Nanobody variants against a Leptospira PF09345 domain protein

The target was a PF09345 domain protein from Leptospira, possibly just one domain of it: MSLNNQIFSEDQLQLEVVDGDEILIRWLGKSVQRNPSQFIIPTLSDVMKRGSNQHKAVIWDFRELEYMNSSTITPVIKTLEMIKKGNGKVKLIYNKTKKWQDLSFSALRIFETKDGRIQVIGQ

The starting nanobody, numbered sequentially along its chain, was: QVQLVESGGGLVQPGGSLRLSCAASGFTFSEIFMNWVRQPPGKGLEWVSGISSSGISTTYADSVEGRFTIIRDNDKKMVYLQMTSLKTEDTAVYYCARYVRIIRNGGAKHEGQGTQVTVSS

This is the structural model for those sequences.
């Protein structure tokens, strides 16, 4: 199966979607828009739907993200809430040695499920 | 007004090299994730490479990784694409772009005229 990158680039933020055994979303650049949900939620929802249809987990890889404003956590949380109510499978990976990432993302462990459908992993 | 002016294209033999340039004006260049996209003859736009506003993150399409290098100069408001080991499949009009939404049949917005790269023996 040939793999194609899908690129969603707006303002200072780029989401790179790589289709493989798992679907990888790399978060690159900076998320600084006043209303980032308008860009982020449709993108994540479409990729999560593709993952479910293909029976694949989706990895949200934040390790290369340089910065995220406080408004950006809202679409992340909203999408995690939708996944928890549904059947999607997601691994959220962040860089625990970056203090701002550890502070922002470790709190999301409350969304983790016992069956492992939602995992939040500091690396 | 926003302007992106691409240059540096030309005719080159397979295995050759070119450096494309993109001069930007009319927006805060140092705050924008910049991309190169290309349109091969008779085909739609495809994404080539991207670079974060700080220059720390660079990304490449699989077809060009290892051969192309994206570089930016925020003081001069320039983005470059250093191309080496060129192949006939790299023949296209190349554009720099601020916005990319490439889903199989989606397109990027290109705001410049582009620069033609032709790789032919």

Every structure and binding effect here was inferred by computation, and none was measured.

1. The first replacement was S57T, in the binder's CDR2 loop. The starting design could not be placed reliably on the target, so S57 had no assignable contacts. With S57T, predicted affinity rose. The binder now took up a defined position, with T57 against target L28, probably because threonine's extra methyl group suited that hydrophobic side chain. This variant became the parent sequence, the best so far and the basis for further replacements.

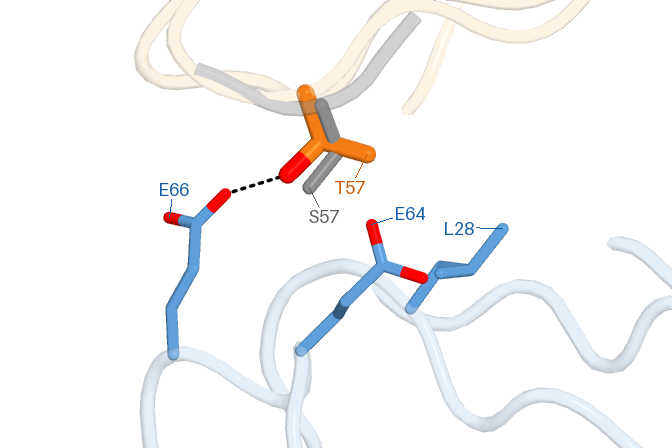
S57T is shown with the old side chain in gray, the new one in orange, and target L28, E64 and E66 in blue. These views use one predicted model apiece and draw its polar contacts as dashes; the description keeps to bonds found in a majority of the models.

2. In I56Y+V100T, the old I56 in CDR2 had only grazed target E66, while V100 in CDR3 had rested on target I7 and S9 and shared a backbone hydrogen bond with S9. On this prediction, the pair would make binding far weaker. No reliable binding pose remained. A polar hydroxyl beside I7 or a bulky ring at binder position 56 could have been responsible, and the parent sequence was kept.

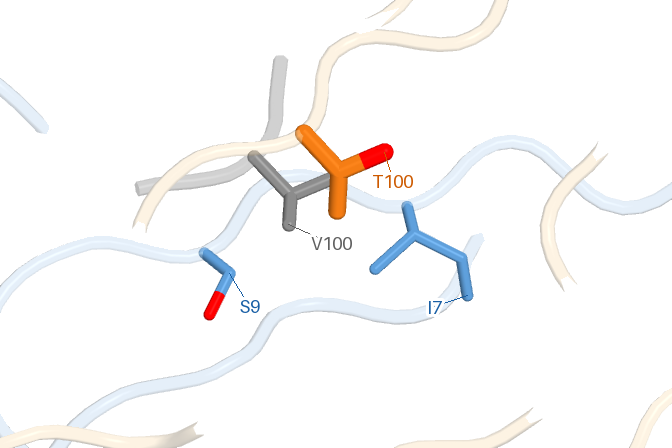
V100T is shown with target I7 and S9.

3. S53P replaced a CDR2 serine that lay against target Q12 and hydrogen-bonded to it. The variant showed much poorer predicted binding and was dropped. Its position on the target became uncertain, perhaps because proline lacks serine's hydrogen-bond donors and restricts the loop's backbone.

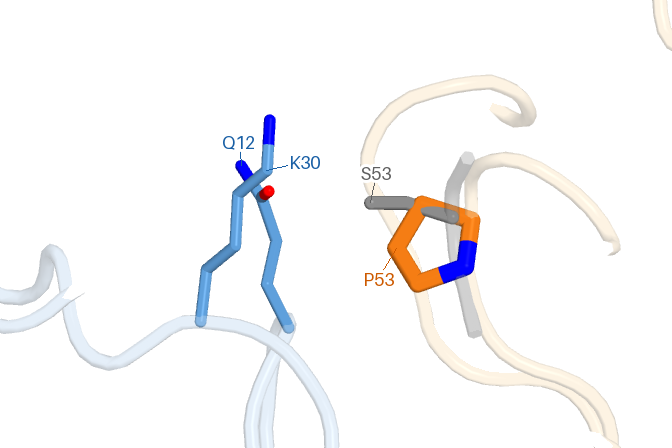
S53P is shown with target Q12 and K30.

4. This round tested E31L+T57V. In CDR1, E31 had brushed target D11 and Q12, while T57 had leaned on target L28. Through these replacements, computed affinity fell sharply, and neither was kept. No dependable pose emerged. Valine has threonine's shape without its hydroxyl, so that group may have mattered, but its loss could not be separated from the arrival of leucine in polar surroundings.

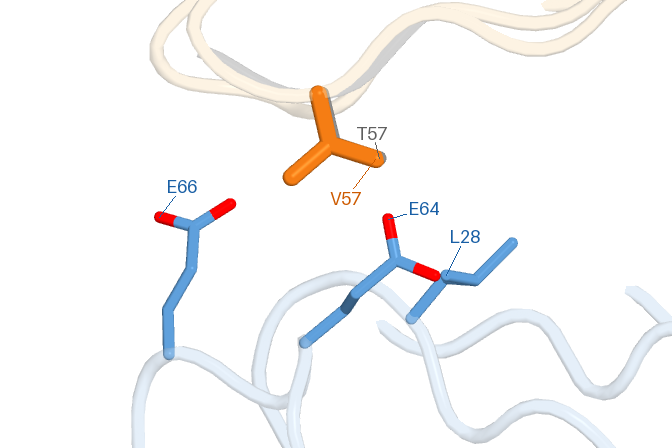
T57V is shown with target L28, E64 and E66.

5. R104V shortened a CDR3 side chain that had touched M1, at the target's N terminus. On this prediction, it would leave binding about the same. Valine made no consistent contact with the target, which suggested that touching M1 had contributed little. The parent sequence retained R104.

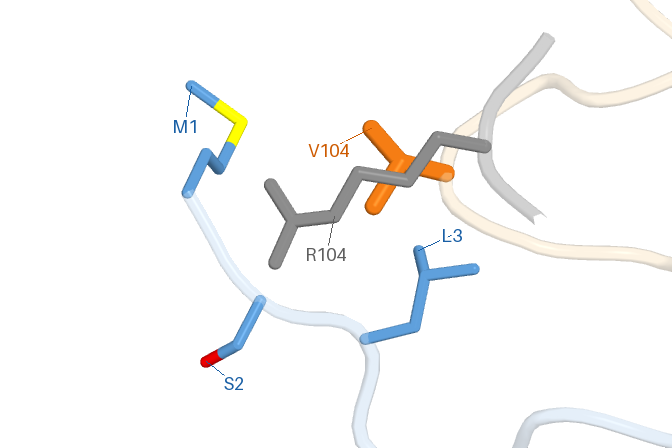
R104V is shown with target M1, S2 and L3.

6. I103T changed the neighboring CDR3 residue, which sat against target F8. The variant showed far better predicted binding and became the parent sequence. Threonine still met F8, while a hydrogen bond from binder T59 to target Q14 disappeared. These contacts did not explain the gain, though a smaller, more polar side chain may have suited the loop.

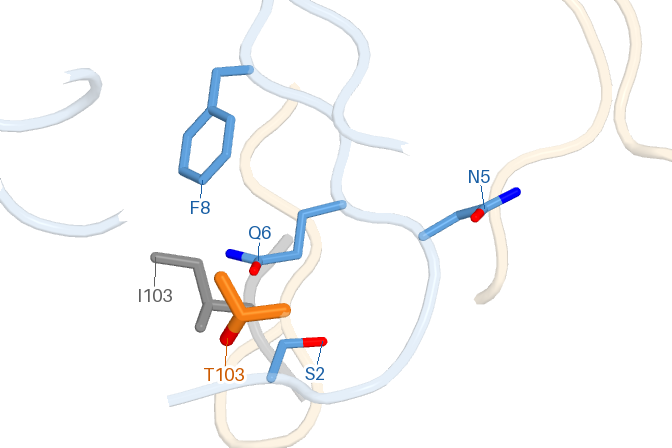
I103T is shown with target S2, N5, Q6 and F8.

7. Next came N35S+I102S. At the end of CDR1, N35 had hydrogen-bonded to target S9 and Q14, and in CDR3 the backbone of I102 had paired with that of target I7. With the binder modified this way, its modelled affinity fell steeply, so the parent sequence stood. The variant could not be placed with confidence. Serine may have been too short at position 35, or less able than isoleucine to keep the backbone extended at 102.

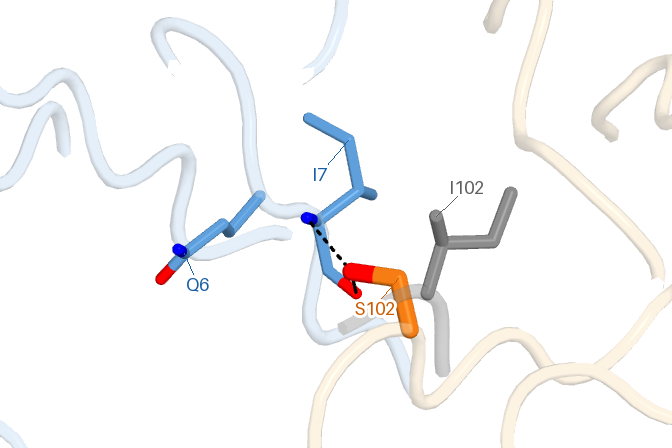
I102S is shown with target Q6 and I7.

8. E31Q+Y99S altered the glutamate that skimmed target D11 and Q12, along with a CDR3 tyrosine lying on target E10. On this prediction, the pair would make binding stronger, and both were carried forward. Q31 settled against Q12, S99 lightly touched target S9, and the framework residue W47 gained contact with target E16. Removing a negative charge near D11 may have helped, as may removing the tyrosine's bulk, but neither was tested alone.

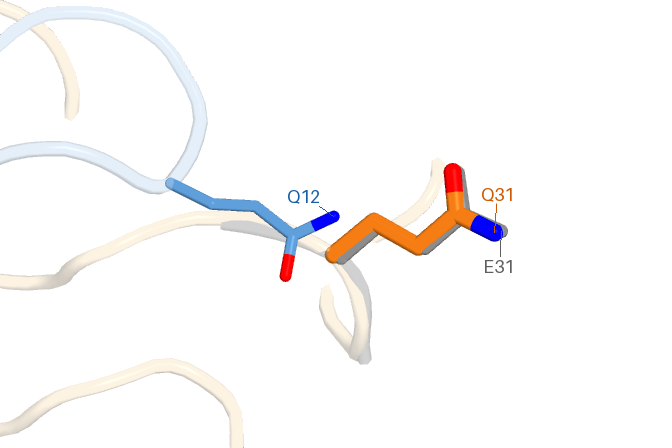
E31Q is shown with target Q12.

9. S54A removed the hydroxyl from a CDR2 serine that hydrogen-bonded to target E66. The variant showed poorer predicted binding and was set aside. Alanine found no lasting partner, although binder I56 now pressed against E66. That contact apparently could not make up for a hydrogen bond to the carboxylate.

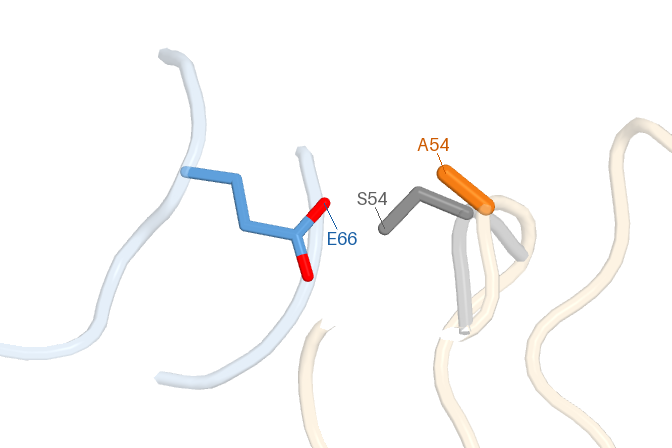
S54A is shown with target E66.

10. S53D put an acid in place of the serine hydrogen-bonded to target Q12. Through this replacement, predicted affinity dropped a long way, and serine stayed. D53 formed a salt bridge with target K30 but lay close to the negative charge of target E66. The bond to Q12 was gone, as were binder S54's bond to E66 and binder W47's contact with target E16. Repulsion and these losses probably outweighed the new salt bridge.

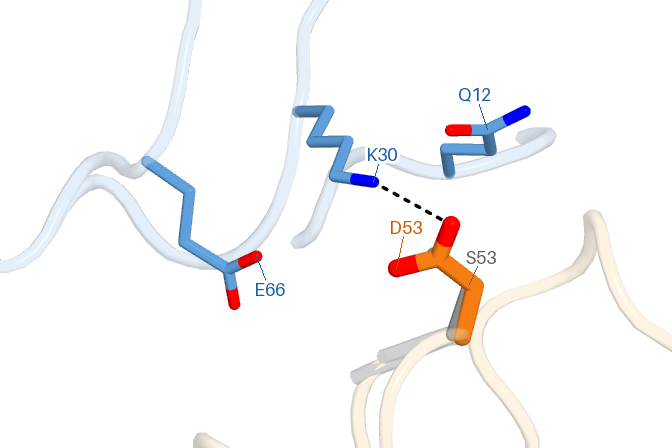
S53D is shown with target Q12, K30 and E66.

11. F33I replaced a CDR1 residue that nestled among target Q12, Q14, L28 and G29, its backbone hydrogen-bonded to that of target D11. On this prediction, F33I would make binding much weaker, so it was not adopted. The binder no longer had a well-defined pose. Although also hydrophobic, branched isoleucine probably could not cover the same surface as the flat ring.

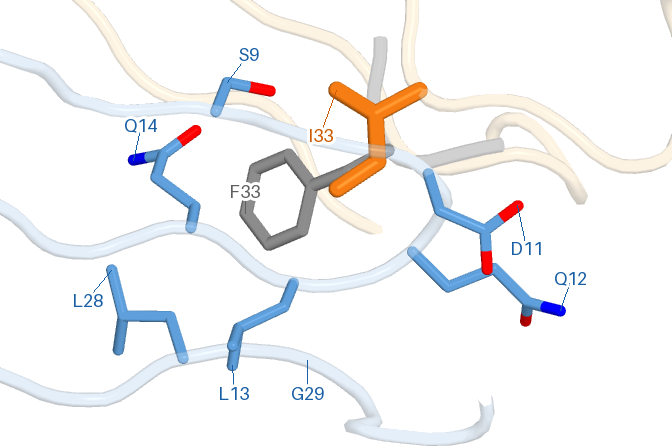
F33I is shown with target residues including D11, Q12, Q14, L28 and G29.

12. I56L moved the branch in a CDR2 side chain that made only glancing contact with target E66. The variant showed essentially unchanged predicted binding. Leucine touched E66 just as lightly, and elsewhere binder R104 came against target R50. So marginal a position seemed to accept either isomer, and the parent sequence kept I56.

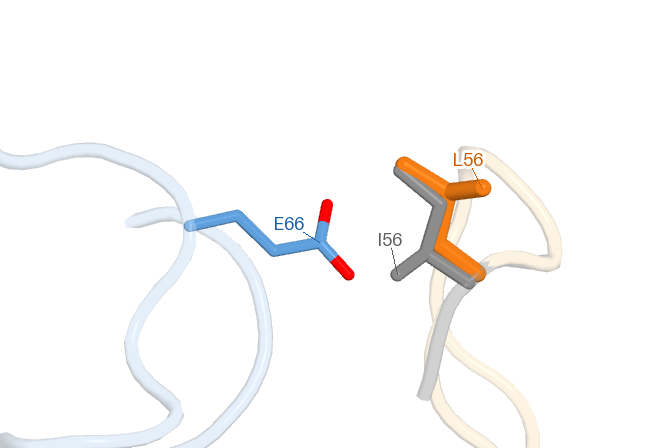
I56L is shown with target E66.

13. R101M exchanged a CDR3 arginine that lay along target F8 and formed a salt bridge with target D46. With this modification, computed affinity fell greatly, and arginine was retained. Methionine preserved the F8 contact but lost the salt bridge, suggesting that arginine's charged tip supplied something a long nonpolar chain could not.

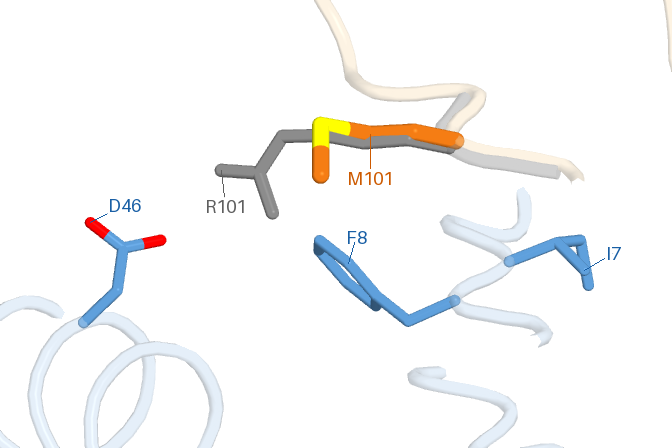
R101M is shown with target I7, F8 and D46.

14. I32R replaced a CDR1 isoleucine resting on target D11. On this prediction, it would make binding stronger, and the variant became the parent sequence. Arginine also rested on D11, without a salt bridge. The contacts alone left the gain unexplained, but a positive charge plausibly suited the acidic stretch at target E10 and D11.

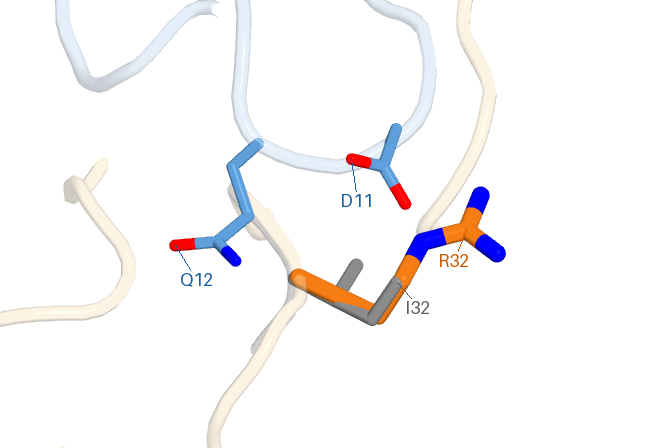
I32R is shown with target D11 and Q12.

15. R32Y+R101T exchanged two arginines, which touched target D11 and F8 respectively. In this parent sequence, R101 no longer showed its salt bridge to target D46. The variant showed far poorer predicted binding and was dropped. It had no trustworthy pose. Losing two positive charges near an acidic surface was a possible cause, though each replacement's share was unknown.

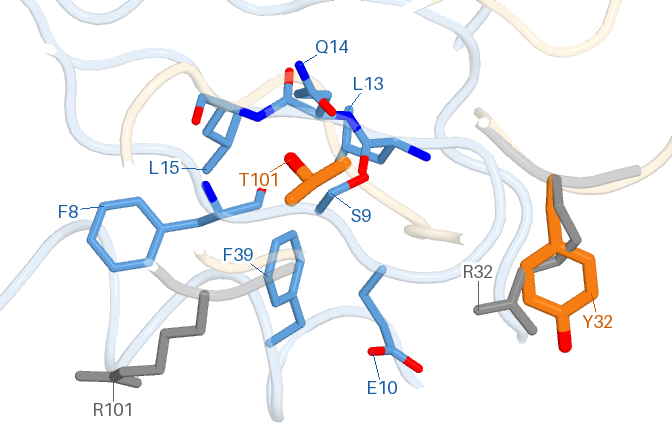
R32Y+R101T is laid onto the parent sequence's pose, with target residues including F8, S9, E10 and F39.

16. S53F put an aromatic ring in place of the CDR2 serine that touched and hydrogen-bonded to target Q12. Through S53F, predicted affinity fell sharply, leaving the parent sequence unchanged. The variant could not be positioned reliably. Proline, aspartate and phenylalanine had all fared badly here, which suggested a need for a small, neutral hydrogen-bonding residue.

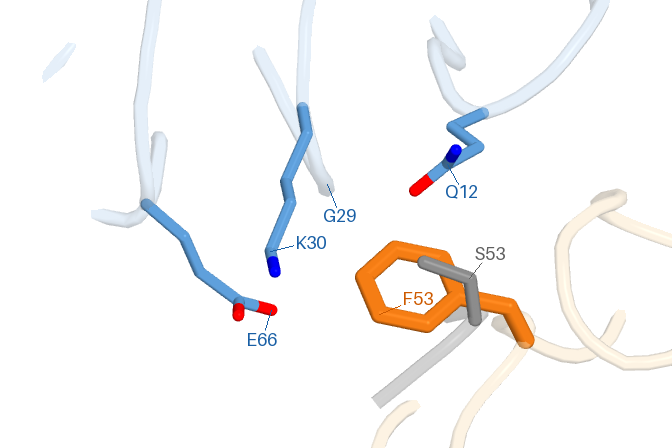
S53F is shown with target Q12, G29, K30 and E66.

The best design overall carried E31Q+I32R+S57T+Y99S+I103T. It had a confidently modelled interface and was predicted to bind far better than the start. Its sequence was: QVQLVESGGGLVQPGGSLRLSCAASGFTFSQRFMNWVRQPPGKGLEWVSGISSSGITTTYADSVEGRFTIIRDNDKKMVYLQMTSLKTEDTAVYYCARSVRITRNGGAKHEGQGTQVTVSS

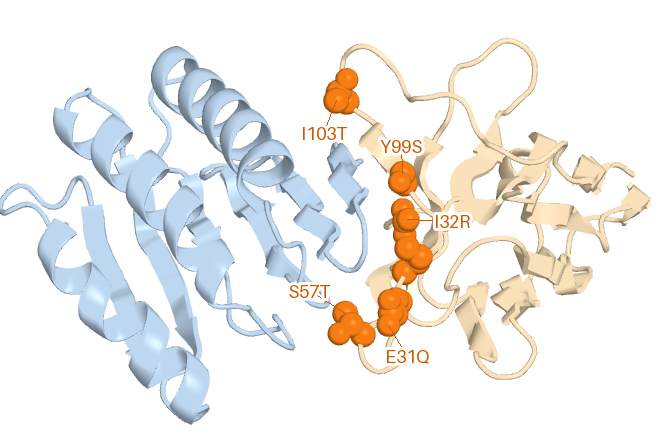
The whole final complex is shown with the target in pale blue, the binder in pale orange, and side chains that differ from the start as orange spheres.

Taken together, the predictions favored a binder that followed the target from I7 to Q14, with backbone hydrogen bonds from binder I102, V100 and F33 to target I7, S9 and D11 respectively. In CDR1, they favored the aromatic ring at 33 and arginine at 32, beside the target's acidic residues. In CDR3, they favored arginine at 101 and threonine at 103, both against target F8. Binder Q31, N35, S99, V100 and I102 also made contacts in the final model, but their positions were only ever changed in pairs, so their individual needs remained uncertain.

In CDR2, the predictions favored small side chains bearing hydroxyls. In the final model, S53 hydrogen-bonded to target Q12, while S52, S54 and T57 did so to target E66, and T57 also covered target L28. Binder positions 56 and 104 each tolerated the one replacement tested there alone. The changes to avoid, on these predictions, were removing the ring at 33, the hydroxyl at 54 or the charge at 101, and putting a rigid, bulky or acidic residue at 53.